Mutating a minibinder against a Micrococcaceae protein

Target, a Micrococcaceae protein or one domain of it: MFRWVGNRDQLLTDILTSLASSTFRDIQEAVDEVGAERIVRAAELYAEILISSEYYRTFLNRDPERALRLISTKVSPLQRQIVTFFEQILNEEEAADRFTHSLPTPDLAYVIVRVMESFLYSDLIIGEQPDAGKVRSAVSAVLGCLQD

Starting binder: SSPAERGRHAMLMHKLNALAAGDVDDSDIAAKVKYLTRVDAAVKKLPGLLSPDDIKALRRLLRKYEKAEADDDDDDELFEVLRRFIHRLDAAD

Backbone model:
Amino acid sequence: MFRWVGNRDQLLTDILTSLASSTFRDIQEAVDEVGAERIVRAAELYAEILISSEYYRTFLNRDPERALRLISTKVSPLQRQIVTFFEQILNEEEAADRFTHSLPTPDLAYVIVRVMESFLYSDLIIGEQPDAGKVRSAVSAVLGCLQD
Amino acid sequence: SSPAERGRHAMLMHKLNALAAGDVDDSDIAAKVKYLTRVDAAVKKLPGLLSPDDIKALRRLLRKYEKAEADDDDDDELFEVLRRFIHRLDAAD
Repeated sequence: MFRWVGNRDQLLTDILTSLASSTFRDIQEAVDEVGAERIVRAAELYAEILISSEYYRTFLNRDPERALRLISTKVSPLQRQIVTFFEQILNEEEAADRFTHSLPTPDLAYVIVRVMESFLYSDLIIGEQPDAGKVRSAVSAVLGCLQD
Repeated sequence: SSPAERGRHAMLMHKLNALAAGDVDDSDIAAKVKYLTRVDAAVKKLPGLLSPDDIKALRRLLRKYEKAEADDDDDDELFEVLRRFIHRLDAAD
């Protein structure tokens, strides 16, 4: 009964996880900025890649409820994977003394991801177009408020 | 990996996503067969993408879908084969 649905979700999760890893590598190669600007630019570029991706738009539009469940909840490892990526780059910039902030790093990474996601599927949530420029502005504002 | 390899990887992931997302239901067996035939073609071009046992399983399952003889256990086996395929694509990258 539910085995078929669970296995399809697990396959879809593995596909999403694989593509996320590839996206993170592309971001690491493309972003030359350092410090807080590295995090801002990484979030903006992540949003640009997803917003322009026919694959991602198709995934969201075919079954929005299933898609949001898989990308936004603990039923898949995808959300944790994204948070871990930002935690990693925060840790690197902190270790190099290029950025300091007032939150525990895992909490800041989580906040960054939640803020970024506010503008990735905003058309499904509030009817507004997804917008990487808003991601850049919002993440920059959050980091500015939390910077030591 | 090269830009061409990443492009082929993304196209194959798109095909697998369509299968996993439910574009293919029991009444659209032809779409299932079409997607699985594309996976088999990818394996023929890149033989390390599946183990020999998984290649045999994939082809046996494809034949079952073509005959409308596949059941829930076959679907489970198919999705496990496809999960191992994805992990090998990641390792080749």

All structures and binding effects described here are computed, and none has been measured.

Step 1. What does D76R+I86M do to the starting design?

Prediction: Computed binding goes down sharply. In the binder's fourth helix, Asp76 forms a salt bridge with target Arg3 and a hydrogen bond with Asn7, while Ile86 lies against target Asp14 and Ile15. The variant cannot be placed reliably. Arginine may repel Arg3, but the mutations' effects cannot be separated. The starting design remains the running best.

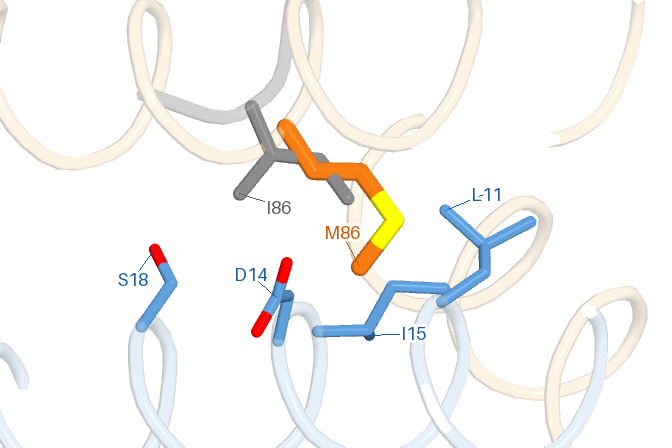
I86M near target Leu11, Asp14, Ile15 and Ser18, overlaid on the earlier pose, with the old side chain gray, the new one orange and target residues blue. These views use one predicted model apiece and draw its polar contacts as dashes; the text counts only contacts that most of the models share.

Step 2. How does E80Q fare?

Prediction: Computed binding goes down. Binder Glu80, in the fourth helix, has no lasting target contact, yet removing its charge leaves the binding mode uncertain. The contacts offer no explanation, and Glu80 stays.

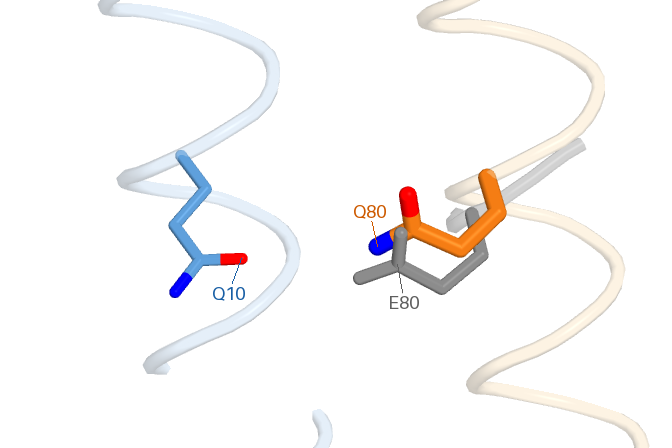
E80Q beside target Gln10.

Step 3. What follows from N17D+D76T?

Prediction: The pair takes computed binding down. Binder Asn17, in the first helix, rests on target Ile15 and Tyr55, where a charge may be costly to bury. Threonine at 76 cannot keep the salt bridge to target Arg3. Either could account for the poorly defined complex, and neither is kept.

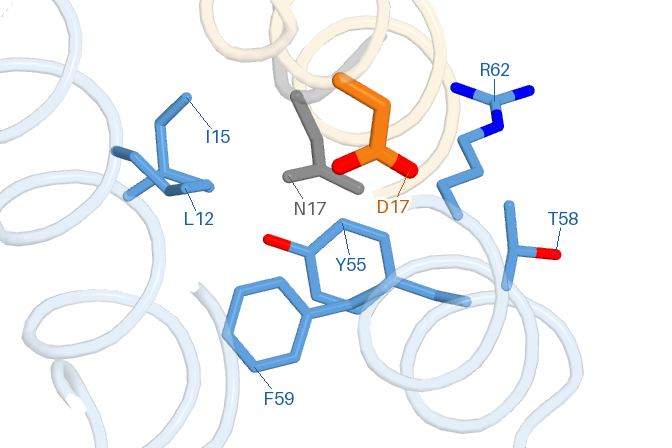
N17D, overlaid on the earlier pose, near target Ile15, Tyr55 and Phe59.

Step 4. What is the effect of T37S?

Prediction: Down goes computed binding. Binder Thr37, in the second helix, has no regular contact with the target. Serine lacks only a methyl group, so the variant's uncertain placement has no evident cause at the interface. Thr37 stays.

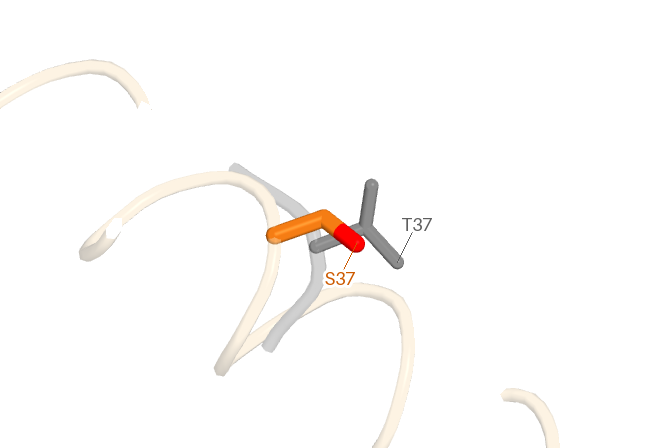
T37S, with no target residue close enough to draw.

Step 5. And A4K?

Prediction: Computed binding again goes down. Binder Ala4 sits early in the first helix, away from the target. With lysine, no dependable arrangement emerges, for reasons the contacts do not reveal. Ala4 stays.

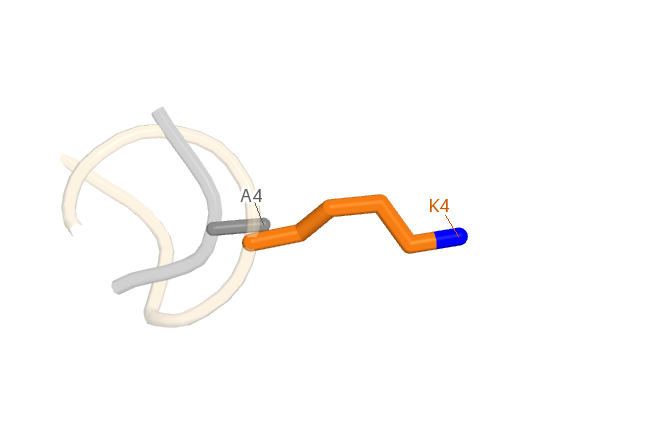
A4K, with no target residue in range.

Step 6. How does the design respond to A18K?

Prediction: With lysine, computed binding goes down. Binder Ala18, in the first helix, holds no consistent contact. A positive charge near target Arg62 might be unwelcome, though the modelled complex is too uncertain to confirm this. The mutation is dropped.

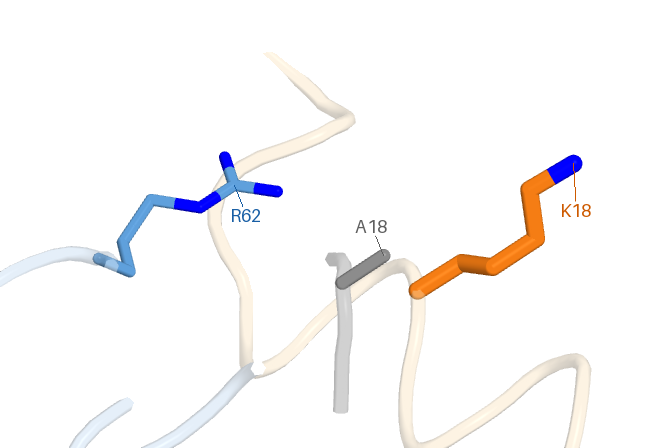
A18K beside target Arg62.

Step 7. What happens with D90K?

Prediction: This sends computed binding down. Binder Asp90, late in the fourth helix, touches and hydrogen-bonds to target Ser18. Lysine is longer and cannot accept a hydrogen bond, which may be why the variant finds no clear position. Asp90 stays.

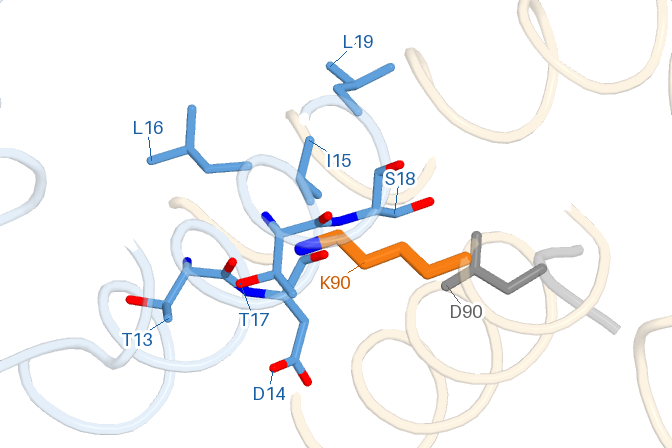
D90K, overlaid on the earlier pose, near target Asp14, Thr17 and Ser18.

Step 8. What does G22A+F79Y do?

Prediction: Computed binding goes down for the pair. Binder Gly22, in a loop, just grazes target Arg8, while Phe79, in the fourth helix, nestles against target Trp4, Asn7, Arg8 and Leu11. Alanine restricts backbone shape and tyrosine adds a hydroxyl, but the variant's placement is doubtful and neither can be singled out. The pair is set aside.

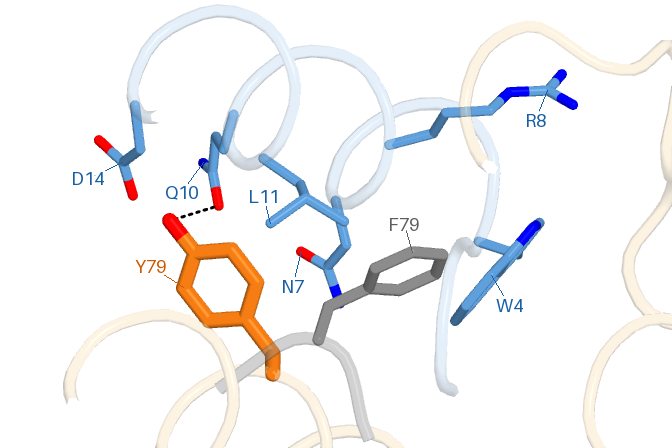
F79Y among target Trp4, Asn7, Arg8 and Leu11.

Step 9. How does R83H compare?

Prediction: Histidine brings computed binding down. Binder Arg83, in the fourth helix, lies along target Gln10 and Leu11 and forms a salt bridge with Asp14. Shorter and mostly neutral, histidine probably cannot do both jobs, and no convincing complex results. Arg83 stays.

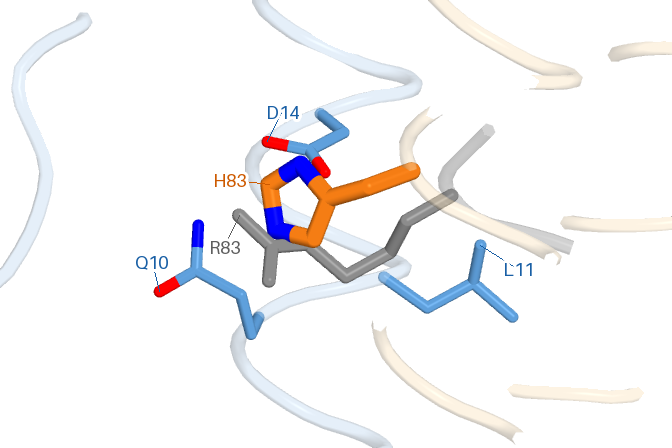
R83H facing target Gln10, Leu11 and Asp14.

Step 10. What comes of D72A?

Prediction: Computed binding goes down. Binder Asp72, in the fourth helix, only brushes target Met1, which hardly explains why the alanine variant lacks a trustworthy placement. Losing negative charge near target Arg3 may contribute. Asp72 stays.

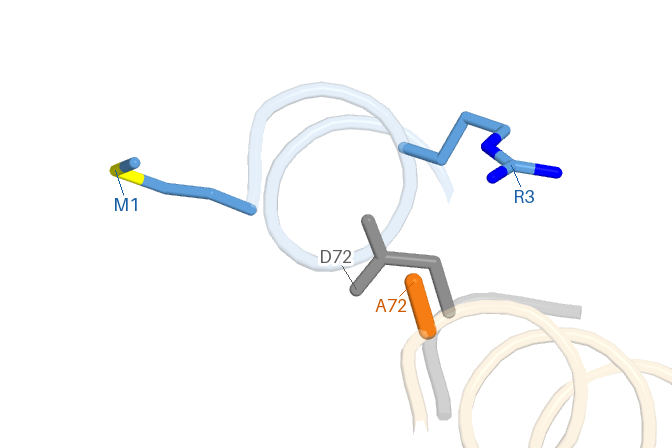
D72A near target Met1 and Arg3.

Step 11. What about L16H?

Prediction: The mutation moves computed binding down. Binder Leu16, in the first helix, makes a hydrophobic contact with target Ile15. A polar ring plausibly suits that spot less well, and the binding mode becomes unclear. The starting design is still the running best.

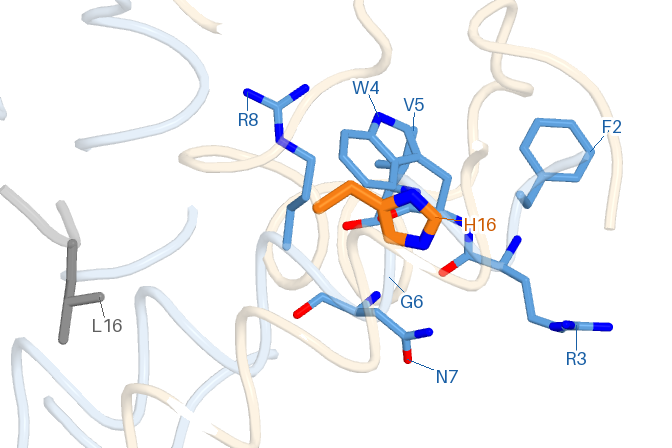
L16H, overlaid on the earlier pose, with target Phe2 through Arg8.

Step 12. What is the effect of N17F+F79Y?

Prediction: Computed binding goes up by a wide margin. Where binder Asn17 meets target Ile15 and Tyr55, Phe17 also reaches target Leu12, Leu16, Leu19 and Phe59. Binder Tyr79 keeps target Asn7, Arg8 and Leu11 but leaves Trp4. Elsewhere, binder Met13 and Ala21 pick up target Ser18 and Phe59 respectively, while binder Leu16 loses target Ile15 and binder Asp73 loses its salt bridge to target Arg3.

An aromatic ring filling a hydrophobic pocket is a plausible explanation, but neither mutation is tested alone. Both enter the running best.

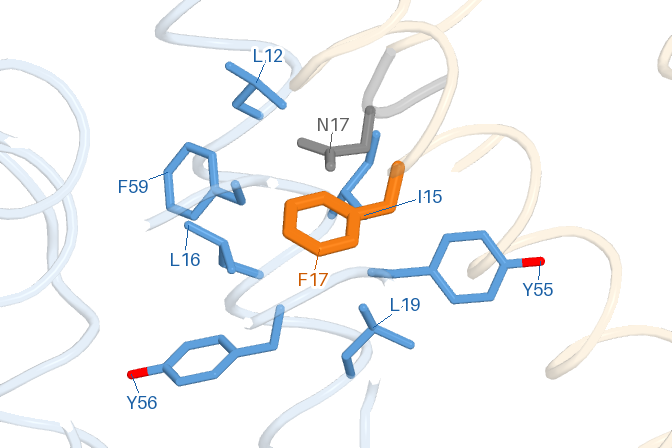
N17F among target Leu12, Ile15, Leu16, Leu19, Tyr55, Tyr56 and Phe59.

Step 13. How does D23P+R83K fare?

Prediction: Computed binding goes far down, and the complex loses definition. Proline removes the salt bridge from binder loop residue Asp23 to target Arg62 and constrains the backbone. Lysine keeps the charge of binder Arg83 but may fit target Gln10, Leu11 and Asp14 less well. Either could be responsible, and both are dropped.

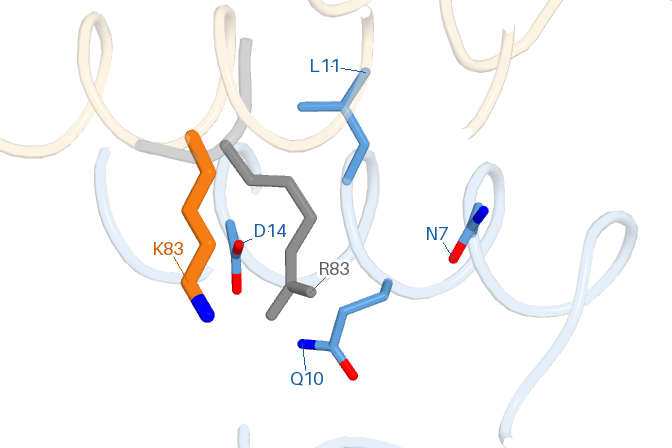
R83K near target Asn7, Gln10, Leu11 and Asp14.

Step 14. What does S1P do?

Prediction: Computed binding goes up. Neither serine nor proline at the binder's tip engages the target steadily. Farther off, binder Asp90 gains packing against target Ser18, and binder His87 gives up a hydrogen bond to target Asp14. These distant shifts do not clearly explain the result. Pro1 joins the running best.

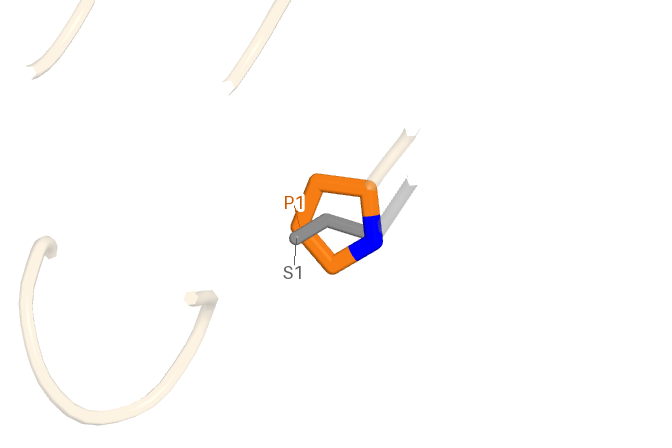
S1P, with no target residue near enough to show.

Step 15. What happens with H87P?

Prediction: Proline takes computed binding up. Position 87, in the binder's fourth helix, has no persistent target contact before or after. However, binder Phe17 now reaches target Tyr56, Tyr79 hydrogen-bonds to target Arg8, and Ile86 meets target Leu11. Binder Met13 and Asp90 stop packing against target Ser18, and Arg83 loses a hydrogen bond to target Gln10. Proline usually disrupts helices, so a local bend may be reseating the binder. Pro87 is carried forward.

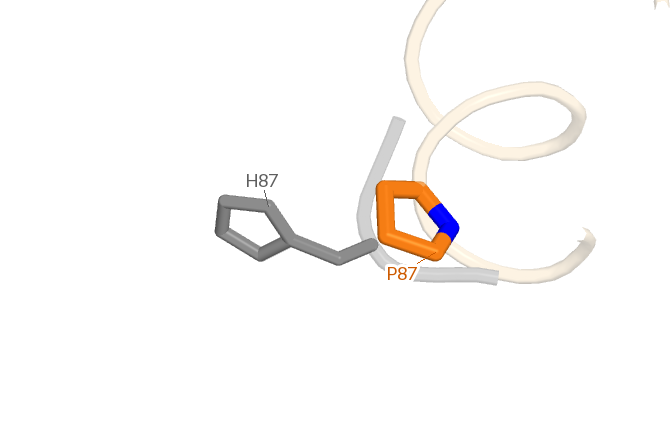
H87P, with no target residue in range.

Step 16. What follows from L12Q+D23N?

Prediction: Computed binding goes steeply down. Position 12, in the binder's first helix, makes no regular target contact with either side chain. Neutral Asn23 merely skims target Arg62, giving up Asp23's salt bridge. Binder His14 and Ala18 gain contacts with target Leu19 and Tyr55 respectively, but Phe17 leaves target Tyr56. Backbone hydrogen bonds from binder Leu19 to target Arg8 and binder Ala20 to target Arg66 also vanish. The lost charge pair may matter, though it is not tested alone. Neither mutation is kept.

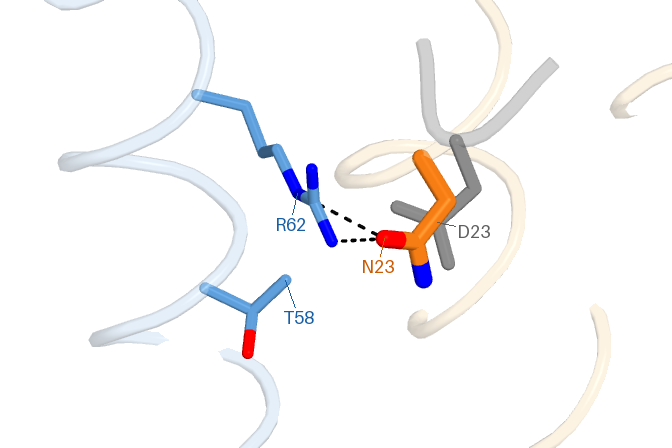
D23N beside target Thr58 and Arg62.

Step 17. How does L12Q+A57E compare?

Prediction: Computed binding goes down a long way. Neither binder position 12 nor 57, in the third helix, engages the target before or after. Binder Met13, His14 and Leu16 gain contacts with target Ser18, Leu19 and Ile15 respectively. Meanwhile the backbone of binder Leu19 releases target Arg8, and those of Ala20 and Ala21 release target Arg66. The resemblance to step 16 suggests that the shared L12Q shifts the first helix, but no variant isolates it. The running best is unchanged.

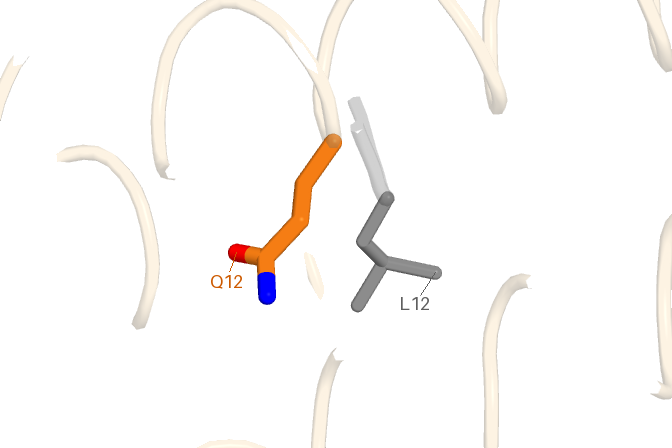
L12Q, with no target residue close enough to draw.

The best design overall carries S1P+N17F+F79Y+H87P. Its computed binding is far above the start, and its interface is modelled with confidence.

Final binder: PSPAERGRHAMLMHKLFALAAGDVDDSDIAAKVKYLTRVDAAVKKLPGLLSPDDIKALRRLLRKYEKAEADDDDDDELYEVLRRFIPRLDAAD

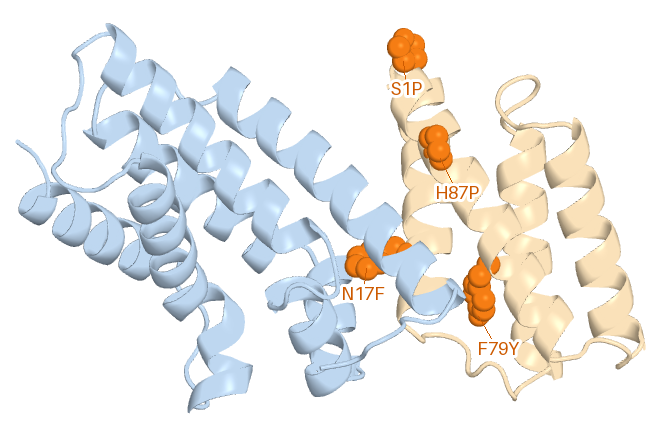
The final complex, with the target pale blue, the binder pale orange and side chains that differ from the start as orange spheres.

For this target, the predictions favor aromatic side chains at binder positions 17 and 79, as a pair. Phe17 fills the hydrophobic pocket of target Leu12, Ile15, Leu16, Leu19, Tyr55, Tyr56 and Phe59, while Tyr79 lies against target Asn7, Arg8 and Leu11 and hydrogen-bonds to Arg8. Nonpolar binder Met13, Ala20, Leu82 and Ile86 help cover target Leu11 and Ile15.

Around this core, they favor matched polar partners: binder Arg83 with target Asp14, Asp23 with target Arg62, Asp26 with target Arg8, and Asp90 with target Ser18. The backbone of binder residues 19 to 21 holds target Arg8 and Arg66. Prolines at binder positions 1 and 87 appear to help indirectly.

The predictions argue against histidine at binder 16 or 83, lysine at 18 or 90, and removing the acids at 72 or 80. More tentatively, since the evidence comes from paired mutations, they discourage a charge at 17 and replacing binder Leu12, Asp23 or Asp76.